# Designing a minibinder for a Capnocytophaga HipA subdomain protein

Our target is a HipA N-terminal subdomain 1 domain-containing protein from Capnocytophaga. The site combines a strand, its neighboring loops and a helix near the end of the chain.

Target sequence: MQETYYFHLFLAHIAEGKTKEYDTYVFDEENNNPLFFKELRINDYAFGKYGIEVLQPDFRYELPLSELLKHSLLKKEHLSSVEEICKTKGISPNSYIILYRRGLKIPKNPQLSHPDLHYIGEYEMDENALISKKILFPHLF

We start from this 94-residue minibinder: GDEMLKDIMAEILTILRLMVNHLKYLKRKEKGDDDDEGGIYIRFDFEDPEEIIDTIEKFLDLLEDLLEEIDDEDFEELKEEVKELKEEVEELRN

A binder loop runs along target strand I52 to L55, while two binder helices lie against the target from I131 to F137. Every structure and outcome here comes from prediction, and none from measurement. We compare each variant with the working design, the best so far.

## T14V and I42M

Binder T14, in the first helix, grazes target H71, while loop residue I42 rests on target L55 and H71. With both mutations, predicted binding moves upward, and this becomes our working design.

V14 now packs against H71, and M42 reaches target E53, V54, L55 and Y96. A more hydrophobic valine and a flexible methionine could each improve the fit, but we cannot divide the credit.

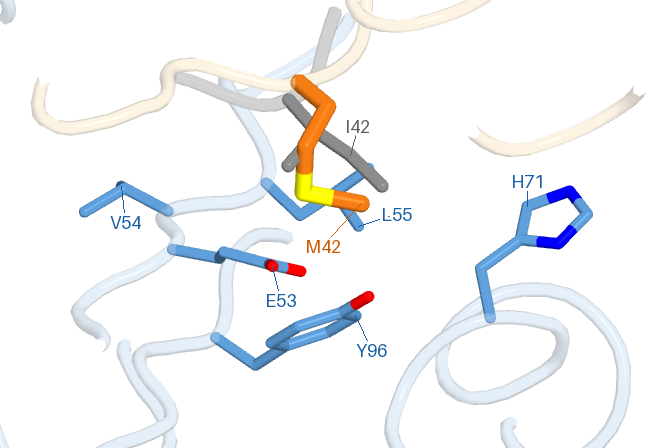
Binder I42M near target E53, V54, L55, H71 and Y96, with the old side chain gray, the new one orange and the target blue. Here and below, any dashes link polar atoms that lie close in one sampled model; the text goes by what most predictions agree on, which may be fewer bonds.

## F44Q

In the binder loop, F44 lies against target E53. The F44Q variant is predicted to bind worse, so we keep phenylalanine.

Glutamine touches E53 and target F137, but binder M42 loses target V54 and Y96. The ring may help hold this stretch of loop in place.

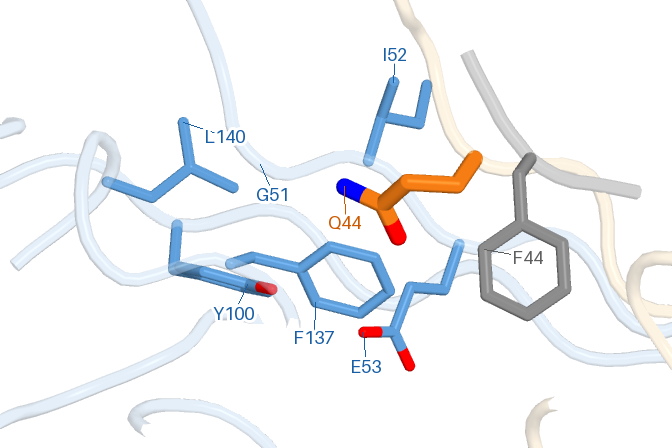
Binder F44Q among target I52, E53, Y100 and F137.

## D7Y

Binder D7, early in the first helix, just brushes target N128. According to the model, D7Y probably lowers affinity, and we drop it.

Tyrosine settles on N128, yet other residues of its helix lose contacts with target S132, F137 and L136. Perhaps accommodating the ring shifts the helix.

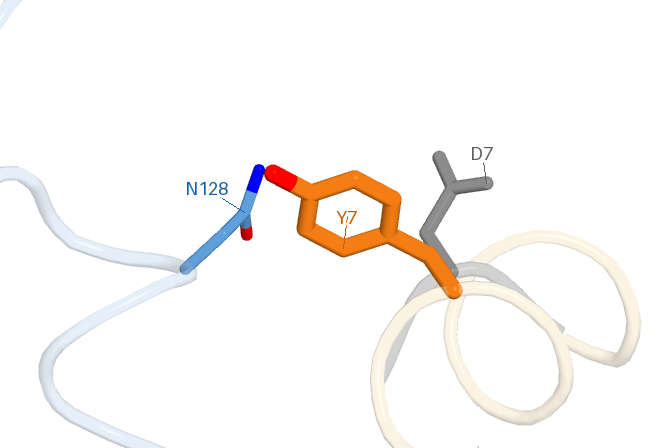
Binder D7Y beside target N128.

## I40V

Binder loop residue I40 leans on target Q56. Between the working design and the I40V variant, neither is predicted to bind better, so isoleucine stays.

The shorter valine only skims target L55 and D58, which suggests that the extra carbon contributes little.

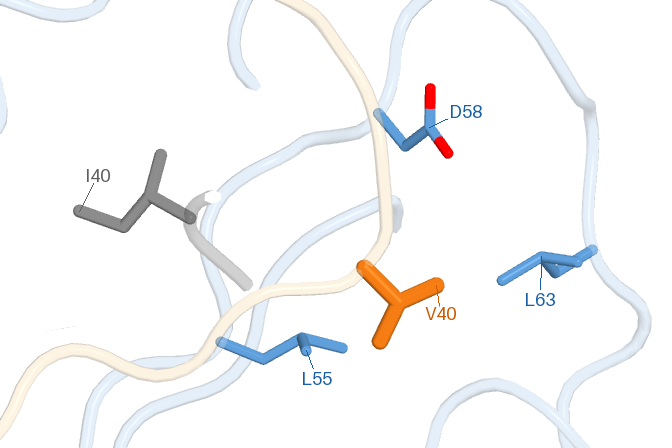
Binder I40V near target L55, D58 and L63, with the old binder overlaid on the new pose.

## Y41Q

Next door, binder Y41 touches target L55 and shares a backbone hydrogen bond with target Q56. For Y41Q, predicted binding shows no real movement, and we retain tyrosine.

Glutamine gives up the L55 contact but preserves the backbone bond, which may matter more than the ring.

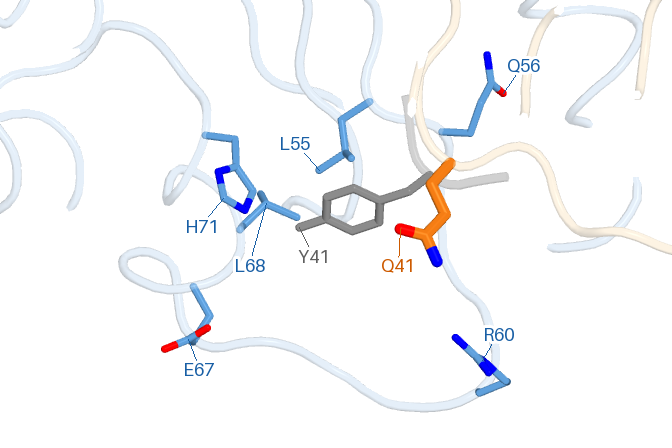
Binder Y41Q with target L55, Q56, R60 and H71.

## D45E

Binder loop residue D45 sits against target F47 and I52, hydrogen bonding to target Y45 and the backbone of G48. The D45E variant is expected to bind worse, and we leave it behind.

Glutamate keeps the packing and adds target F27, but loses both hydrogen bonds. The charge is unchanged, so the likely problem is reach: one more carbon carries the carboxylate past its partners.

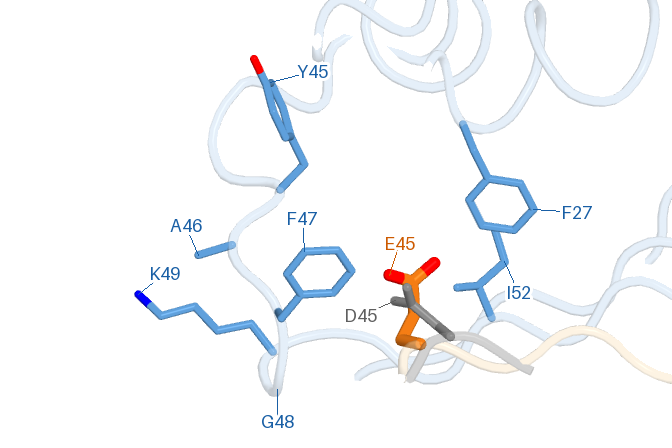
Binder D45E among target F27, Y45, F47, G48 and I52.

## F46Y and F59E

Binder F46, in the loop, grazes target F47. Binder F59, in the second helix, covers target I135 and L136. By the model's account, this pair probably lowers affinity sharply, so both phenylalanines stay.

Y46 rests on F47, while E59 retains only L136. Placing a charge against a hydrophobic patch is a plausible cause, though this variant does not separate the two mutations.

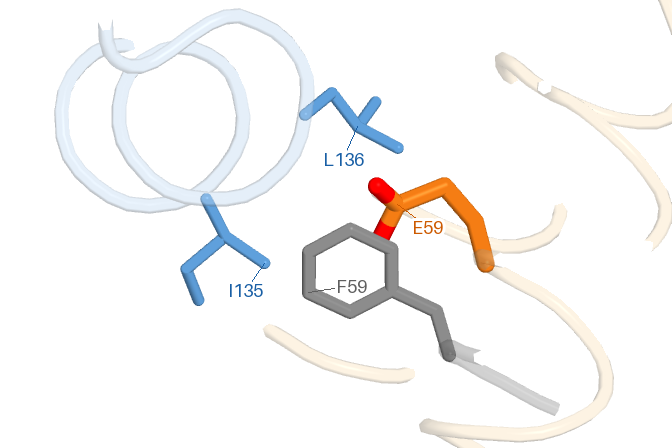
Binder F59E facing target I135 and L136.

## M42Y

Binder M42 spans target E53, V54, L55 and Y96. Of the working design and the M42Y variant, the better predicted binder is the working design, by a wide margin.

Tyrosine packs against E53 and hydrogen bonds to it, but loses the other partners. Binder D45 also loses its bonds to target Y45 and G48. A rigid ring seems to fit poorly here and disturb the loop farther along.

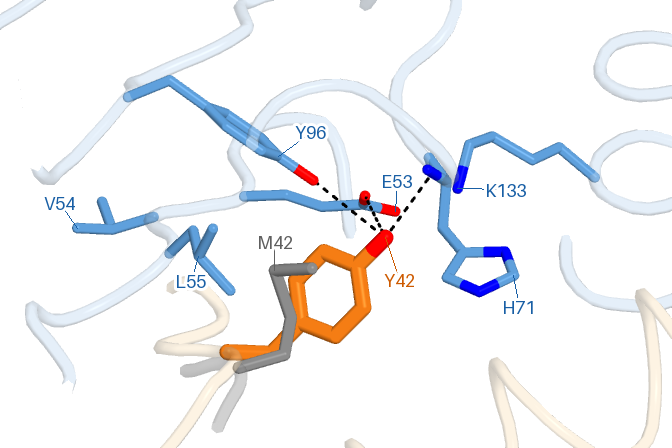
Binder M42Y with target E53, V54, L55 and Y96.

## E11D and F59Y

Binder E11, in the first helix, contacts target S132, and binder F59 lies on target I135 and L136. With these mutations, predicted binding heads downward, and we take neither.

The shorter D11 scarcely reaches target N128 and S132. Y59 preserves its packing and adds a hydrogen bond to the I135 backbone. Lost reach at position 11 may be the cost, but both changed together.

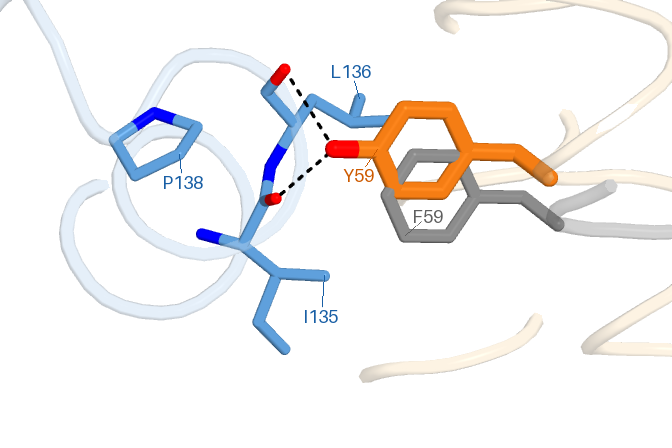
Binder F59Y beside target I135, L136 and P138.

## T55F

Binder T55, in the second helix, has no lasting contact with the target. The T55F variant is predicted to bind better and becomes the working design.

The new ring lies on target L136 and F137, probably extending the hydrophobic cover provided by binder F59, one turn away. Elsewhere, binder E11 gains a hydrogen bond to target H71, although binder I15 and L16 lose some packing.

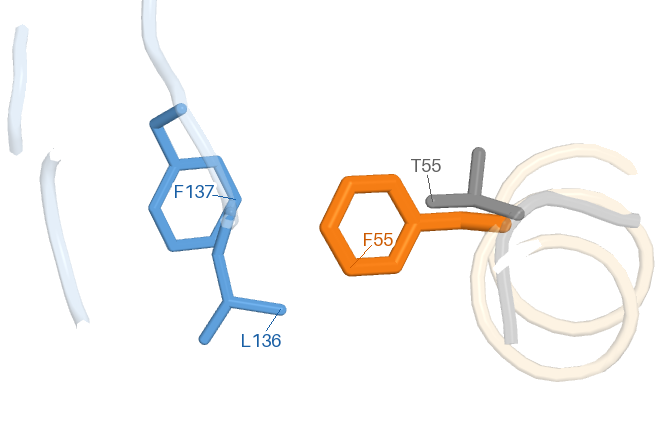
Binder T55F at target L136 and F137, with the old binder overlaid on the new pose.

## I15E and G39Y

Binder I15, in the first helix, presses on target L136, while loop residue G39 lightly touches target P57 and D58. The model says this pair probably reduces affinity, so we set it aside.

E15 forms a salt bridge with target K133 but also approaches the negative charge of target E53. Y39 makes only glancing contacts. Charge repulsion or the loss of glycine's flexibility could be responsible.

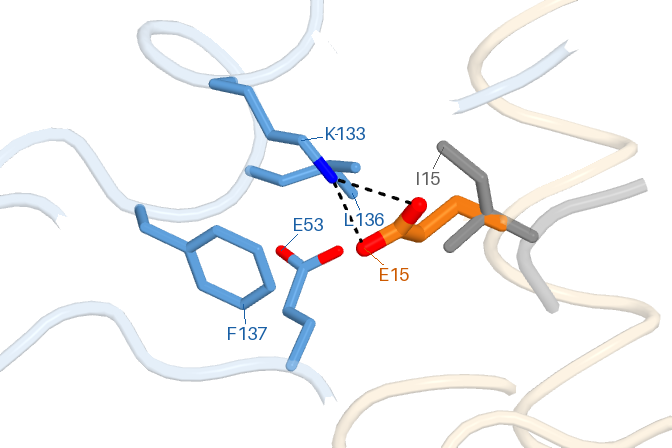
Binder I15E among target E53, K133, L136 and F137.

## F46W

In the working design, binder F46 now rests on target F137. Between that design and the F46W variant, the prediction favors the one we already have.

Tryptophan leaves F137 and merely brushes target F47, while binder M42 loses target L55. The larger ring may not fit where phenylalanine sits.

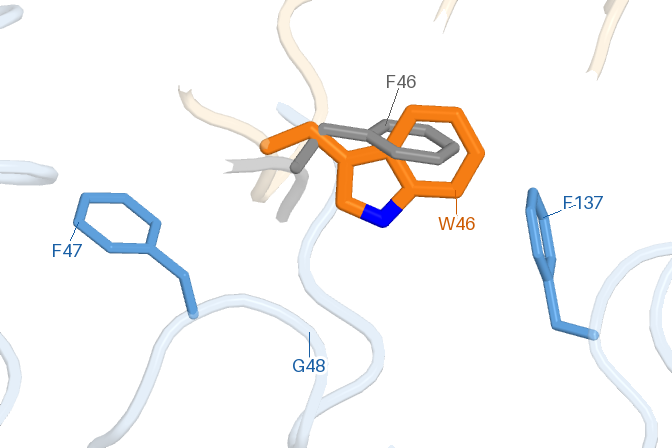
Binder F46W near target F47, G48 and F137.

## L18M

Binder L18, in the first helix, has only faint contact with target L55. For L18M, the predicted direction of binding is downward, so leucine stays.

Methionine reaches target H71, and binder E11 stops packing there. They may compete for space, but other contacts are gained, and the structure offers no clear explanation.

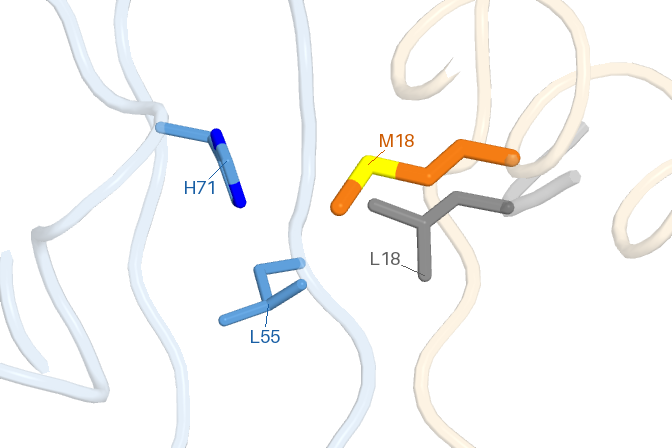
Binder L18M beside target L55 and H71.

## R43L and D45N

Binder R43 lies on target F27, forms a salt bridge with E29 and pairs its backbone with V54. Binder D45 hydrogen bonds to target Y45 and G48 and touches F47 and I52. The double variant is computed to bind worse, and we discard it.

L43 keeps only F27, and N45 hardly meets F47 and G48. The backbone bond from binder Y41 to target Q56 also disappears. The loop seems to lose its polar anchoring, though we cannot blame either mutation alone.

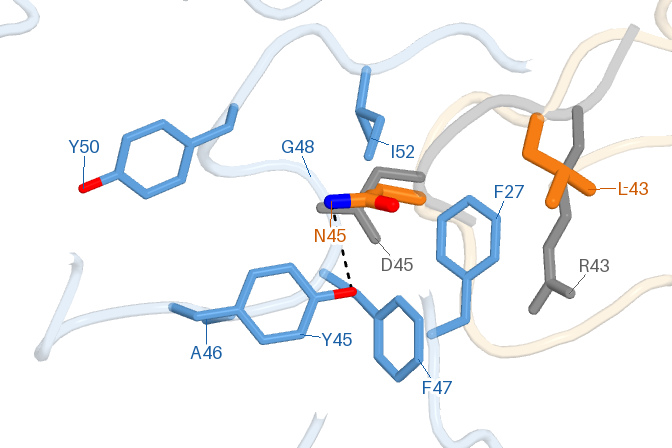
Binder R43L and D45N with target F27, Y45, F47, G48 and I52.

## Y41R

Binder Y41 now hydrogen bonds to target D23, besides packing and pairing backbones with target Q56. Per the model, Y41R probably boosts affinity, and we carry it forward.

Arginine keeps both Q56 contacts and loses the D23 bond, while binder I40 gains target D58. A positive charge may suit the acidic neighborhood, but R41 shows no salt bridge, so the reason remains uncertain.

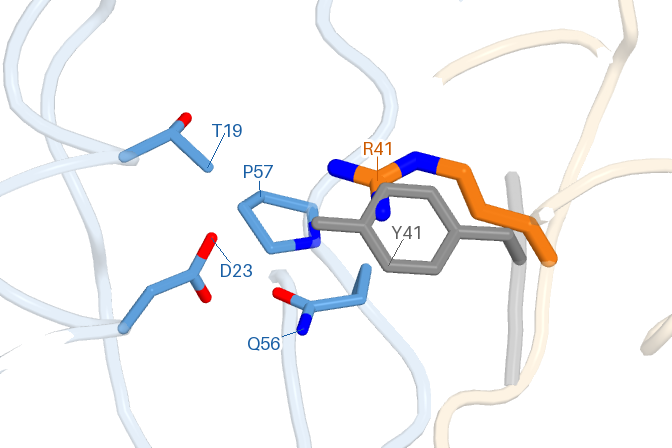
Binder Y41R near target T19, D23, Q56 and P57.

## E47I and F59Y

Binder loop residue E47 touches target F47, and binder F59 still covers target I135 and L136. Of the working design and this variant, neither comes out ahead in predicted binding, so we make no change.

I47 moves to target F137, and Y59 again adds a bond to the I135 backbone. Binder D45 loses packing on target Y45 and F47, so gains and losses may cancel.

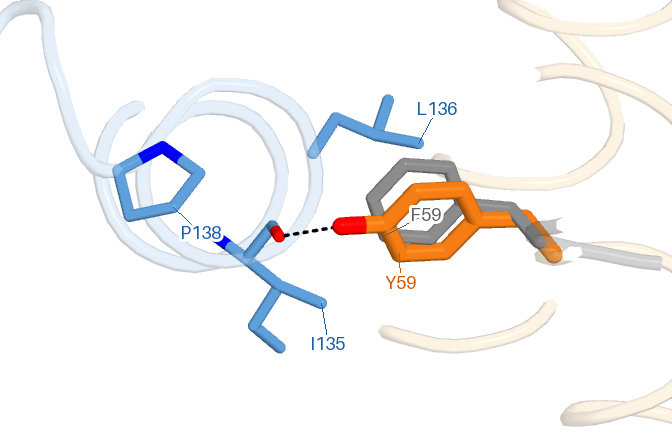
Binder F59Y with target I135, L136 and P138.

## What this target wants from a binder

Our best design carries T14V, Y41R, I42M and T55F. It is predicted to bind far better than the start, with a confidently modelled interface.

Final sequence: GDEMLKDIMAEILVILRLMVNHLKYLKRKEKGDDDDEGGIRMRFDFEDPEEIIDFIEKFLDLLEDLLEEIDDEDFEELKEEVKELKEEVEELRN

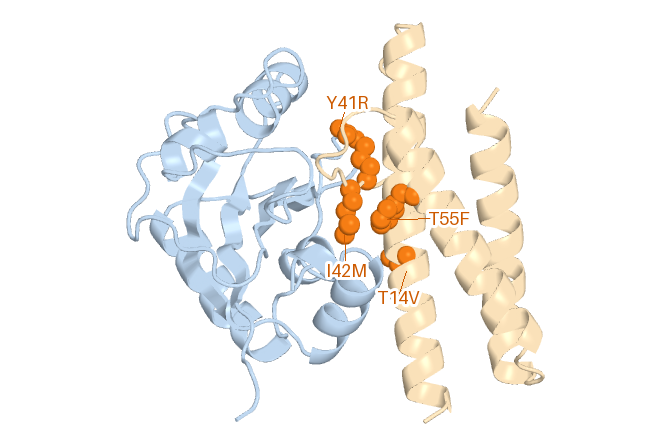
The whole final complex, with the target pale blue, the binder pale orange and side chains that differ from the start as orange spheres.

On the binder helices, the predictions favor hydrophobic cover for target I131, I135, L136 and F137, supplied by binder I8, I12, I15, F55 and F59. Tyrosine at 59 appears tolerable, while glutamate there is part of a large predicted loss, both seen only in paired mutations. Binder E11 and V14 meet target H71, and position 18 prefers leucine to methionine.

In the binder loop, they favor backbone pairing with target V54 and Q56, arginine at 41, flexible methionine at 42 and phenylalanines at 44 and 46. Binder R43 supplies a positive charge for target D23 and E29, and the short binder D45 hydrogen bonds to target Y45 and G48.

The predictions argue against tyrosine at binder positions 7 or 42, glutamine at 44, a longer acid at 45 and tryptophan at 46. Several of these mutations make a new contact while costing established ones elsewhere, so judge each by what it does to the whole interface.